# Substitutions in a nanobody designed against a bacterial HPr domain-containing protein

The target is an HPr domain-containing protein from bacteria.

Target sequence: MVSQDILIINRLGLHARAAAQLVRLANEYPCDIRLAKDGQVKNAKSVMDVLMLGATKDTTLKVSADGEKEEEALEAIAALFGAYFNELE

Starting nanobody, numbered sequentially along the chain: QVQLQESGGGLVQPGGSLRLSCAASGFTSRNYVLSWVRQAPGEGREWVSSIALGTGRTYYDDSVKGRFTIARDNVKNTLYLLMDSLKSDDTAVYYCTTYRYGSGDEPPFVVWGQGTQVTVSS

Predicted structure:
């Protein structure tokens, strides 16, 4: 299992479009992927779970990946966050 | 601390090519994503391309796939953006950025360079 702190930097945070991108990316990997915020732990492979976090800009999430390709999955997710979820801001 | 300095911008004609450089230093781990982000006048910032420092994996916005190439020279600690088949829509200030993930005492999560201007006009 790998776990890292990941800052939300895009203006709208984990809104519907960003959540959909995260979920599509997470589903490319066989490992278990979780997002943690304020004691809530959600499945990164479920759009509804991701949306339920209500995570906004400047929130730090703990992202974990456990299983095959866990390091690759976490890196890919960090890249998506660092790329502003492909949004203009 | 991480320091970024872009260069290589300029004026080119449509269909032309340009190579941007970003001198990048001060990394304390492999937990960084290096990116090019651009901003046209009056527009928001637009992500262009990224490379993961640890694995060297590359990522591209659909609008630049097949035209732009991101690469890193580990010996020179330099990030590149090779831009081919340039269009007027590519006119912008191009920023080199870093994004750090992971726990620790090392702020900031994001660092920006000062930018280099690319102008594509006939």
């Amino acid at each position: 299992m790998v776990s890292q702190d990941i800052l939300i930097i895009n203006r709208l945070g984990l809104h519907a479009r960003a959540a959909a991108q995260l979920v599509r990316l997470a589903n490319e990997y066989p490992c278990d992927i979780r997002l943690a915020k304020d004691g809530q732990v959600k499945n990164a492979k479920s759009v509804m779970d991701v949306l339920m976090l209500g995570a906004t800009k400047d929130t730090t999430l703990k992202v974990s990946a456990d299983g095959e390709k866990e390091e690759e999955a976490l890196e890919a997710i960090a890249a998506l966050f660092g790329a502003y979820f492909n949004e203009l801001e | 601390q991480v320091q970024l300095q872009e260069s290589g911008g300029g004026l080119v004609q449509p269909g032309g090519s340009l190579r941007l450089s970003c001198a990048a230093s001060g990394f304390t781990s492999r937990n960084y994503v290096l990116s090019w982000v651009r901003q046209a006048p009056g527009e928001g910032r637009e992500w262009v391309s990224s490379i993961a420092l640890g694995t060297g994996r590359t990522y591209y916005d659909d609008s630049v796939k097949g035209r732009f190439t991101i690469a890193r020279d580990n010996v020179k600690n330099t990030l590149y953006l090779l831009m081919d088949s340039l269009k007027s829509d590519d006119t912008a200030v191009y920023y080199c950025t870093t994004y750090r993930y992971g726990s620790g005492d090392e702020p900031p999560f994001v660092v920006w360079g000062q930018g280099t201007q690319v102008t594509v006009s006939s």

All structures and outcomes below come from computational prediction, and none has been measured in an experiment.

## 1. Ala52→Ile

With the starting nanobody as the template, Ala52→Ile in CDR2 leaves computed binding essentially unchanged. Both side chains rest against target Glu75, so the added bulk finds no new partner, while binder Arg57 stops packing against target Glu72. The substitution is not kept.

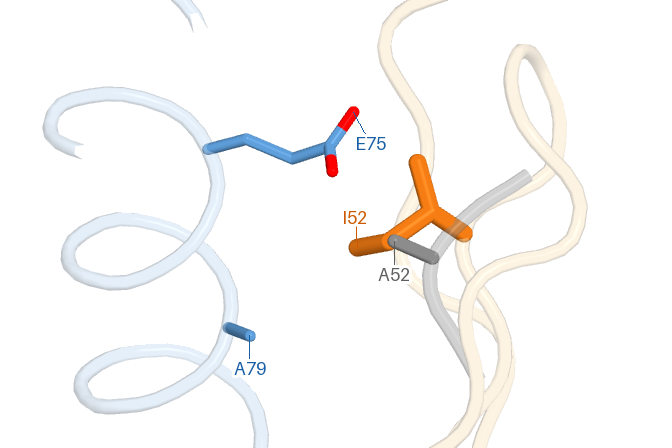
Ala52→Ile near target Glu75 and Ala79, with the old side chain in gray, the new one in orange and target residues in blue. The close-ups each come from a single predicted structure, whose polar contacts are dashed; some don't hold up in repeat predictions, and the text doesn't count them.

## 2. Gly102→Tyr

Gly102→Tyr in CDR3 ranks far lower than the template. The glycine forms a backbone-to-backbone hydrogen bond with target Asp5. The mutant cannot be placed reliably on the target, which may mean that this close approach of two main chains cannot accommodate a ring.

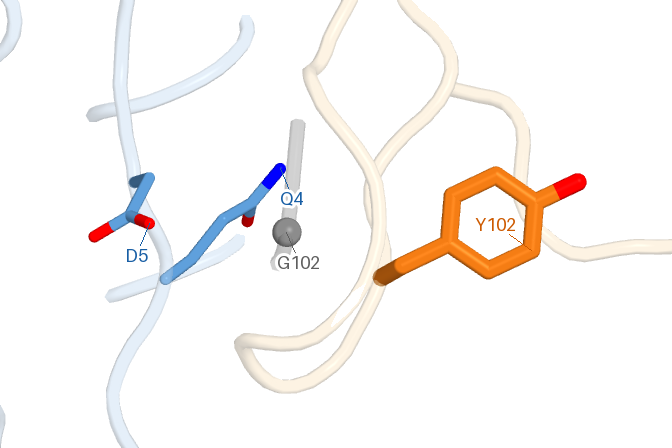
Gly102→Tyr beside target Gln4 and Asp5.

## 3. Gly102→Ala

Predicted affinity falls sharply with Gly102→Ala. Alanine keeps the backbone hydrogen bond and adds packing against target Asp5, but binder Tyr99 loses contact with target Phe81. Even a methyl group may be enough to shift the loop.

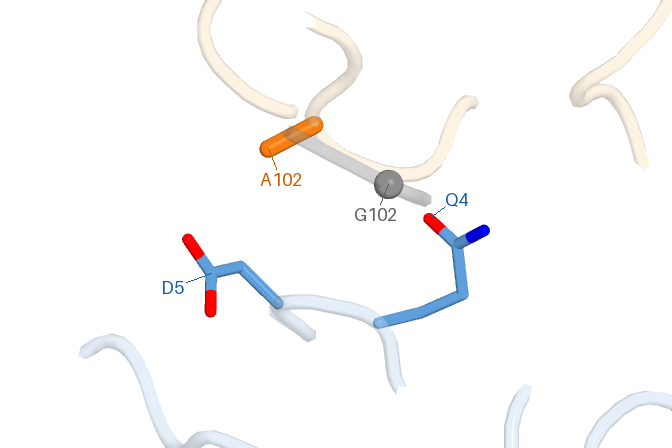
Gly102→Ala with target Gln4 and Asp5.

## 4. Tyr59→Ile

The CDR2 mutant Tyr59→Ile is predicted to bind worse. Isoleucine still meets target Ala79, and binder Val37 and Arg45 gain contacts with target Leu88 and Glu89, respectively. A flat ring may cover the small helical alanine better than a branched side chain does.

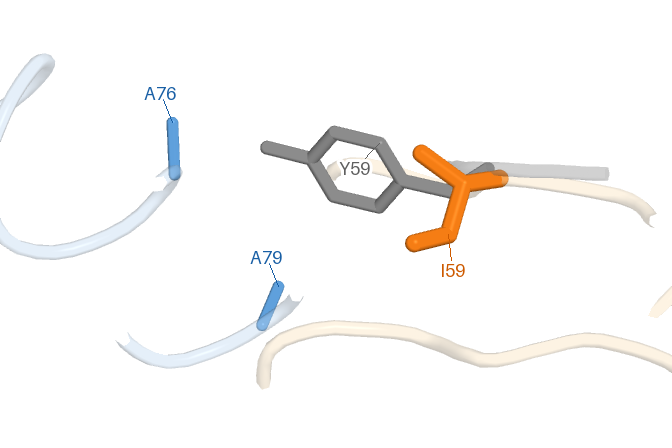
Tyr59→Ile near target Ala76 and Ala79.

## 5. Tyr99→Leu

With Tyr99→Leu in CDR3, computed binding goes down steeply. The tyrosine lies against target Ile9, Phe81 and Gly82 and hydrogen-bonds to the backbone of target Leu7, linking strand and helix. Leucine has neither the reach nor a polar tip, which may be why no dependable complex is predicted.

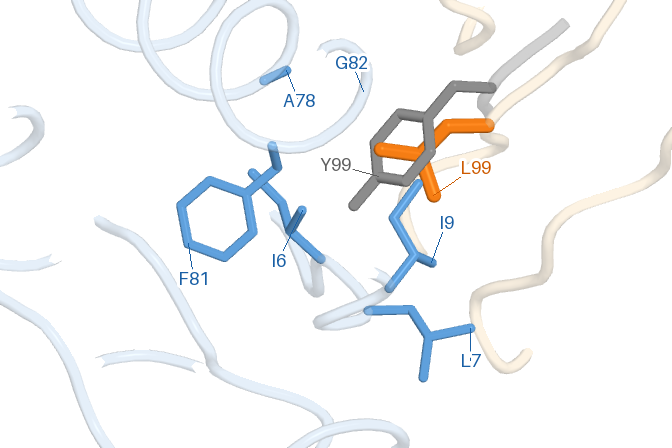
Tyr99→Leu among target Ile6, Leu7, Ile9, Ala78, Phe81 and Gly82.

## 6. Tyr99→Phe + Tyr101→Phe

Tyr99→Phe + Tyr101→Phe is far inferior by the score, and its position on the target is uncertain. In the template, binder Tyr101 contacts target Gln4, Leu74 and Ala78. Both rings remain and only their hydroxyls are removed. Losing the bond from Tyr99 to target Leu7 is a plausible cause, but the two substitutions cannot be separated.

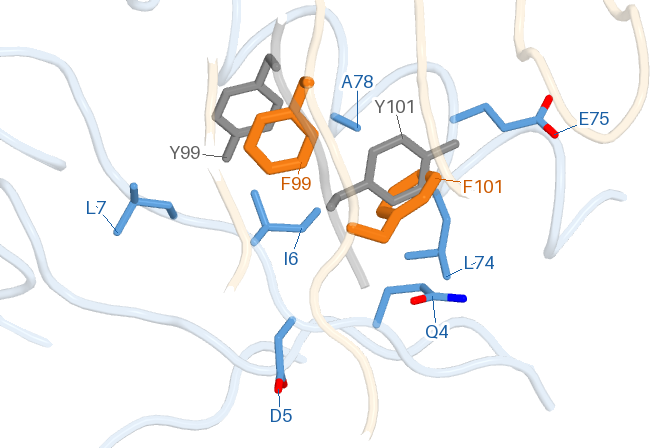
Tyr99→Phe + Tyr101→Phe with target Gln4, Leu7, Leu74, Ala78 and their neighbors.

## 7. Asn31→Arg + Thr55→Ser

Predicted affinity rises with Asn31→Arg + Thr55→Ser, and this mutant becomes the template. In CDR1, residue 31 only grazes target Gln4 before and after. In CDR2, serine keeps threonine's hydrogen bond to target Glu75 and trades packing for a backbone hydrogen bond to the same residue. This suggests a better polar fit around the carboxylate, although neither substitution is tested alone.

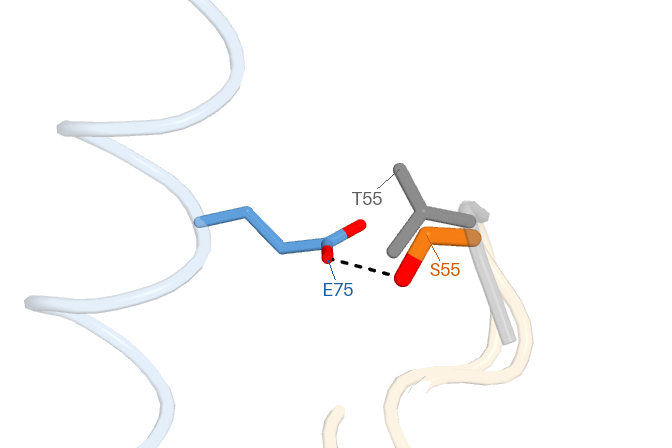
Thr55→Ser beside target Glu75.

## 8. Ser50→Tyr

Ser50→Tyr in CDR2 ranks much lower than the new template. Serine has no consistent target contact, whereas tyrosine reaches target Ala79. Meanwhile, binder framework residues Arg45, Glu46 and Trp47 lose interactions with target Glu89, Leu88 and Asn86, respectively. The ring may wedge the framework away from the target's C-terminal tail.

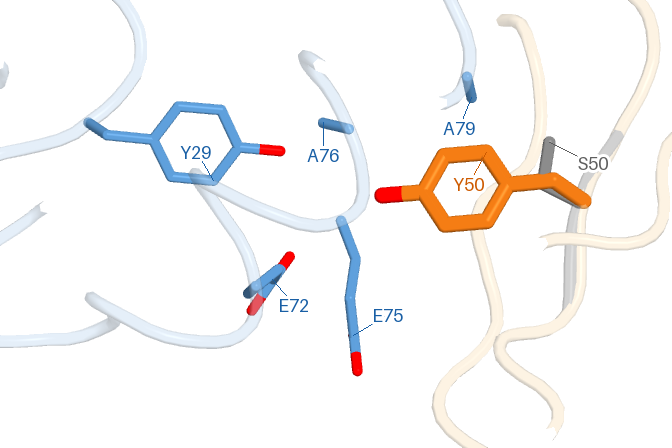
Ser50→Tyr, with the old binder overlaid on the new pose, near target Tyr29, Glu72, Glu75, Ala76 and Ala79.

## 9. Arg57→Thr

The CDR2 mutant Arg57→Thr is predicted to bind much worse. Here arginine and threonine each make only marginal contact with target Glu75, so the contacts do not explain the loss. Longer-range attraction between arginine and the acidic target helix may contribute.

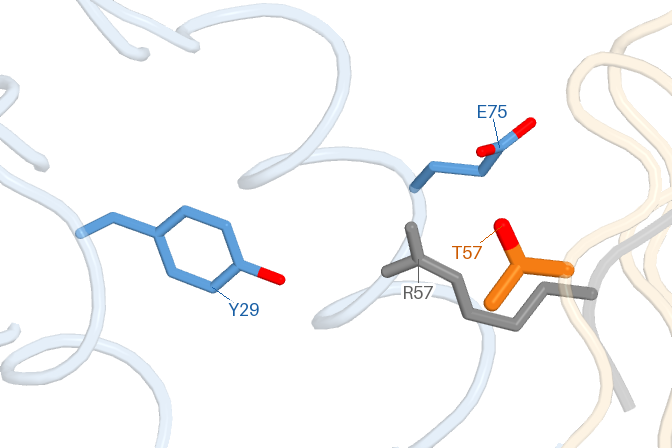
Arg57→Thr with target Tyr29 and Glu75.

## 10. Gly102→Leu

Gly102→Leu sends computed binding far down. Leucine retains the backbone bond to target Asp5 and packs against it, but several framework contacts with the target's tail are lost as new polar contacts form elsewhere. Since alanine, leucine and tyrosine all fare badly, the loop probably depends on glycine's small size or backbone freedom.

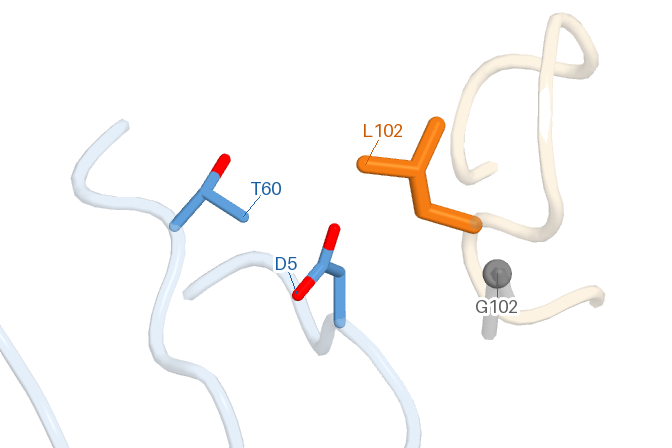
Gly102→Leu near target Asp5 and Thr60.

## 11. Gly54→Arg

Gly54→Arg in CDR2 is superior by the score and is carried into the template. Where glycine hardly reaches target Glu75, arginine forms a salt bridge with it and lies against both Glu71 and Glu75. A long, positively charged side chain appears well suited to these glutamates, which sit one helical turn apart.

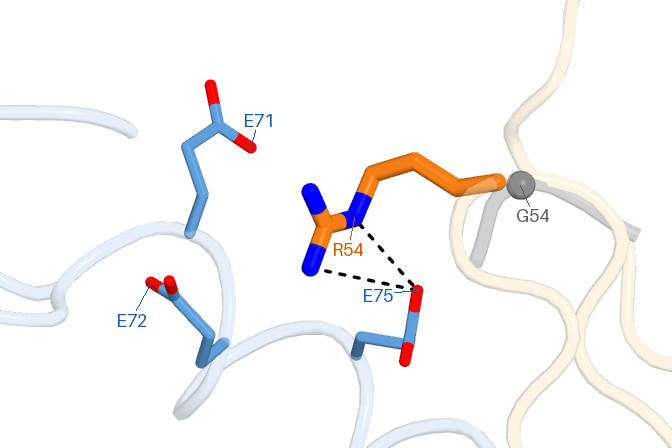
Gly54→Arg with target Glu71, Glu72 and Glu75.

## 12. Val110→Glu

With Val110→Glu in CDR3, computed binding goes up, and the mutant becomes the template. Glutamate preserves valine's contact with target Ile9 and adds a hydrogen bond to target Tyr84. Its methylene groups likely supply the nonpolar contact while its carboxylate reaches the tyrosine hydroxyl.

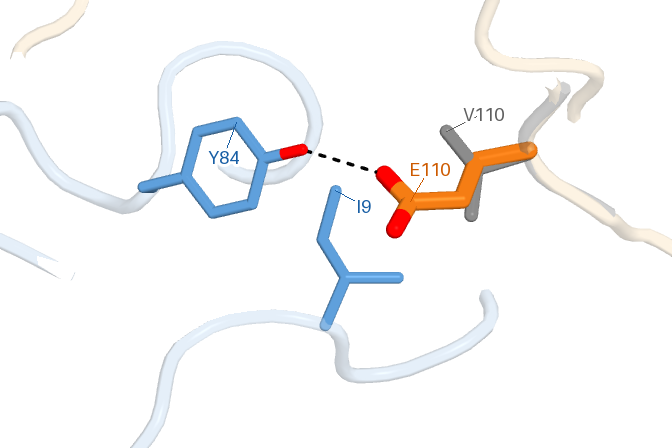
Val110→Glu beside target Ile9 and Tyr84.

## 13. Val33→Leu + Ser35→Lys

The CDR1 pair Val33→Leu + Ser35→Lys ranks about level with the template and is not kept. Leucine covers target Ala78 and Ala79, as valine does. Serine only brushes target Gly82, whereas lysine packs against it and hydrogen-bonds to its backbone and to target Tyr84. These gains may be offset in CDR2, where binder Arg54 and Ser55 lose some contact with target Glu75, and binder Arg57 loses a hydrogen bond to target Tyr29.

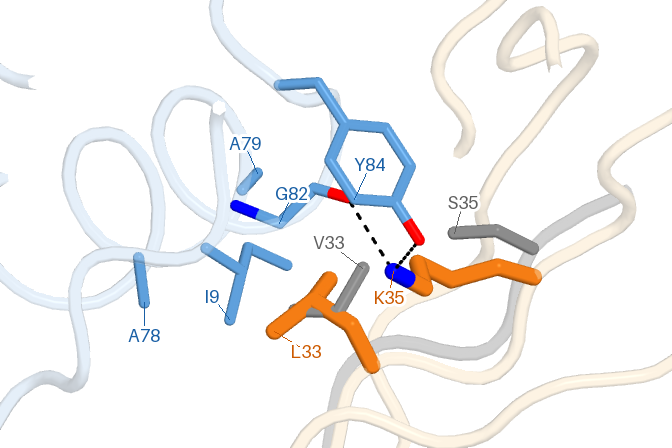
Val33→Leu + Ser35→Lys among target Ile9, Ala78, Ala79, Gly82 and Tyr84.

## 14. Tyr99→His

Predicted affinity falls steeply with Tyr99→His. Histidine still touches target Leu7, Ile9 and Gly82, but it lacks the hydrogen bond to the Leu7 backbone and the packing against target Ala78 and Phe81. The smaller ring seems unable to span the site.

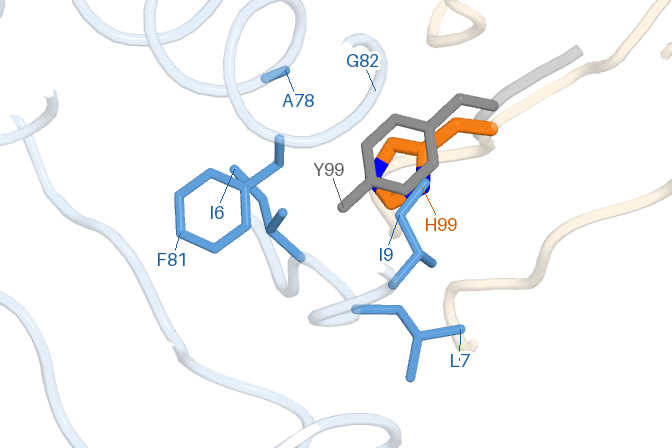
Tyr99→His with target Ile6, Leu7, Ile9, Ala78, Phe81 and Gly82.

## 15. Ala52→Ile

Made on the current template, Ala52→Ile ranks lower. Isoleucine contacts target Ala79 as well as Glu75, but binder Arg31 loses a hydrogen bond to the backbone of target Ser3, and framework contacts with target Leu88 and Glu89 rearrange. The same substitution is neutral in mutant 1, so the intervening changes may have left less tolerance for bulk here.

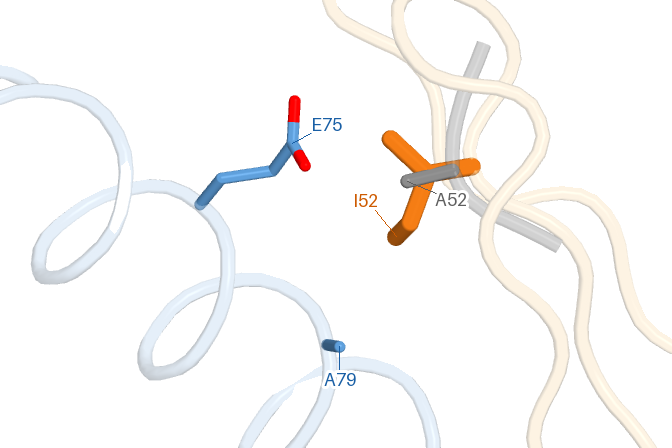
Ala52→Ile beside target Glu75 and Ala79.

## 16. Ala52→Gly + Ser55→Thr

Ala52→Gly + Ser55→Thr is predicted to bind worse, and the template stands. Glycine gives up most of alanine's contact with target Glu75, while threonine keeps serine's hydrogen bonds and adds packing against target Glu72 and Glu75. The salt bridge from binder Arg54 moves from target Glu75 to Glu71. A looser hold on Glu75 could explain the result, and either substitution could be responsible.

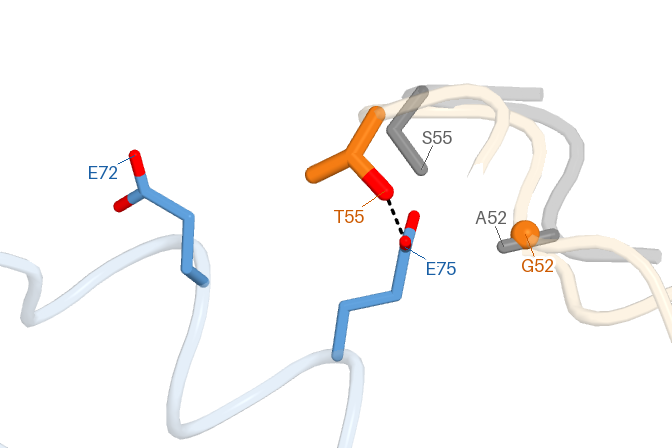
Ala52→Gly + Ser55→Thr near target Glu72 and Glu75.

## Final design and what the predictions favor

The best design is mutant 12, which carries Asn31→Arg + Gly54→Arg + Thr55→Ser + Val110→Glu. It ranks far higher than the starting nanobody, and its interface is predicted with confidence.

Final sequence: QVQLQESGGGLVQPGGSLRLSCAASGFTSRRYVLSWVRQAPGEGREWVSSIALRSGRTYYDDSVKGRFTIARDNVKNTLYLLMDSLKSDDTAVYYCTTYRYGSGDEPPFEVWGQGTQVTVSS

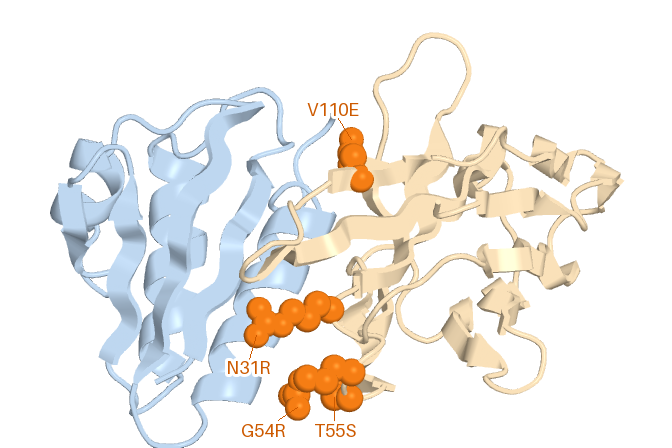
The whole final complex, with the target in pale blue, the binder in pale orange and side chains that differ from the start as orange spheres.

Along the target's N-terminal strand, the predictions favor a CDR3 with tyrosine at 99 and glycine at 102. Tyr99 combines broad aromatic packing with a hydrogen bond to the backbone of target Leu7, and Gly102 pairs with the backbone of target Asp5. Binder Tyr101 packs between strand and helix, though it is never varied alone. At binder position 110, glutamate is preferred to valine, touching target Ile9 while bonding to target Tyr84.

On the acidic part of the target helix, the predictions favor positive charge and hydrogen-bond donors in CDR2: arginine at 54 and 57, with serine at 55 supported only in combination with Arg31. Binder Ala52 and Ser50 are best left small, and Tyr59 is preferred to isoleucine over target Ala79. Binder framework residues 45 to 47 meet the target's tail in the final model.

The changes to avoid are replacing binder Tyr99, Gly102 or Arg57 and placing a large ring at 50. Added contacts alone are a poor guide, because several mutants gain them locally, lose others across the interface and rank no higher.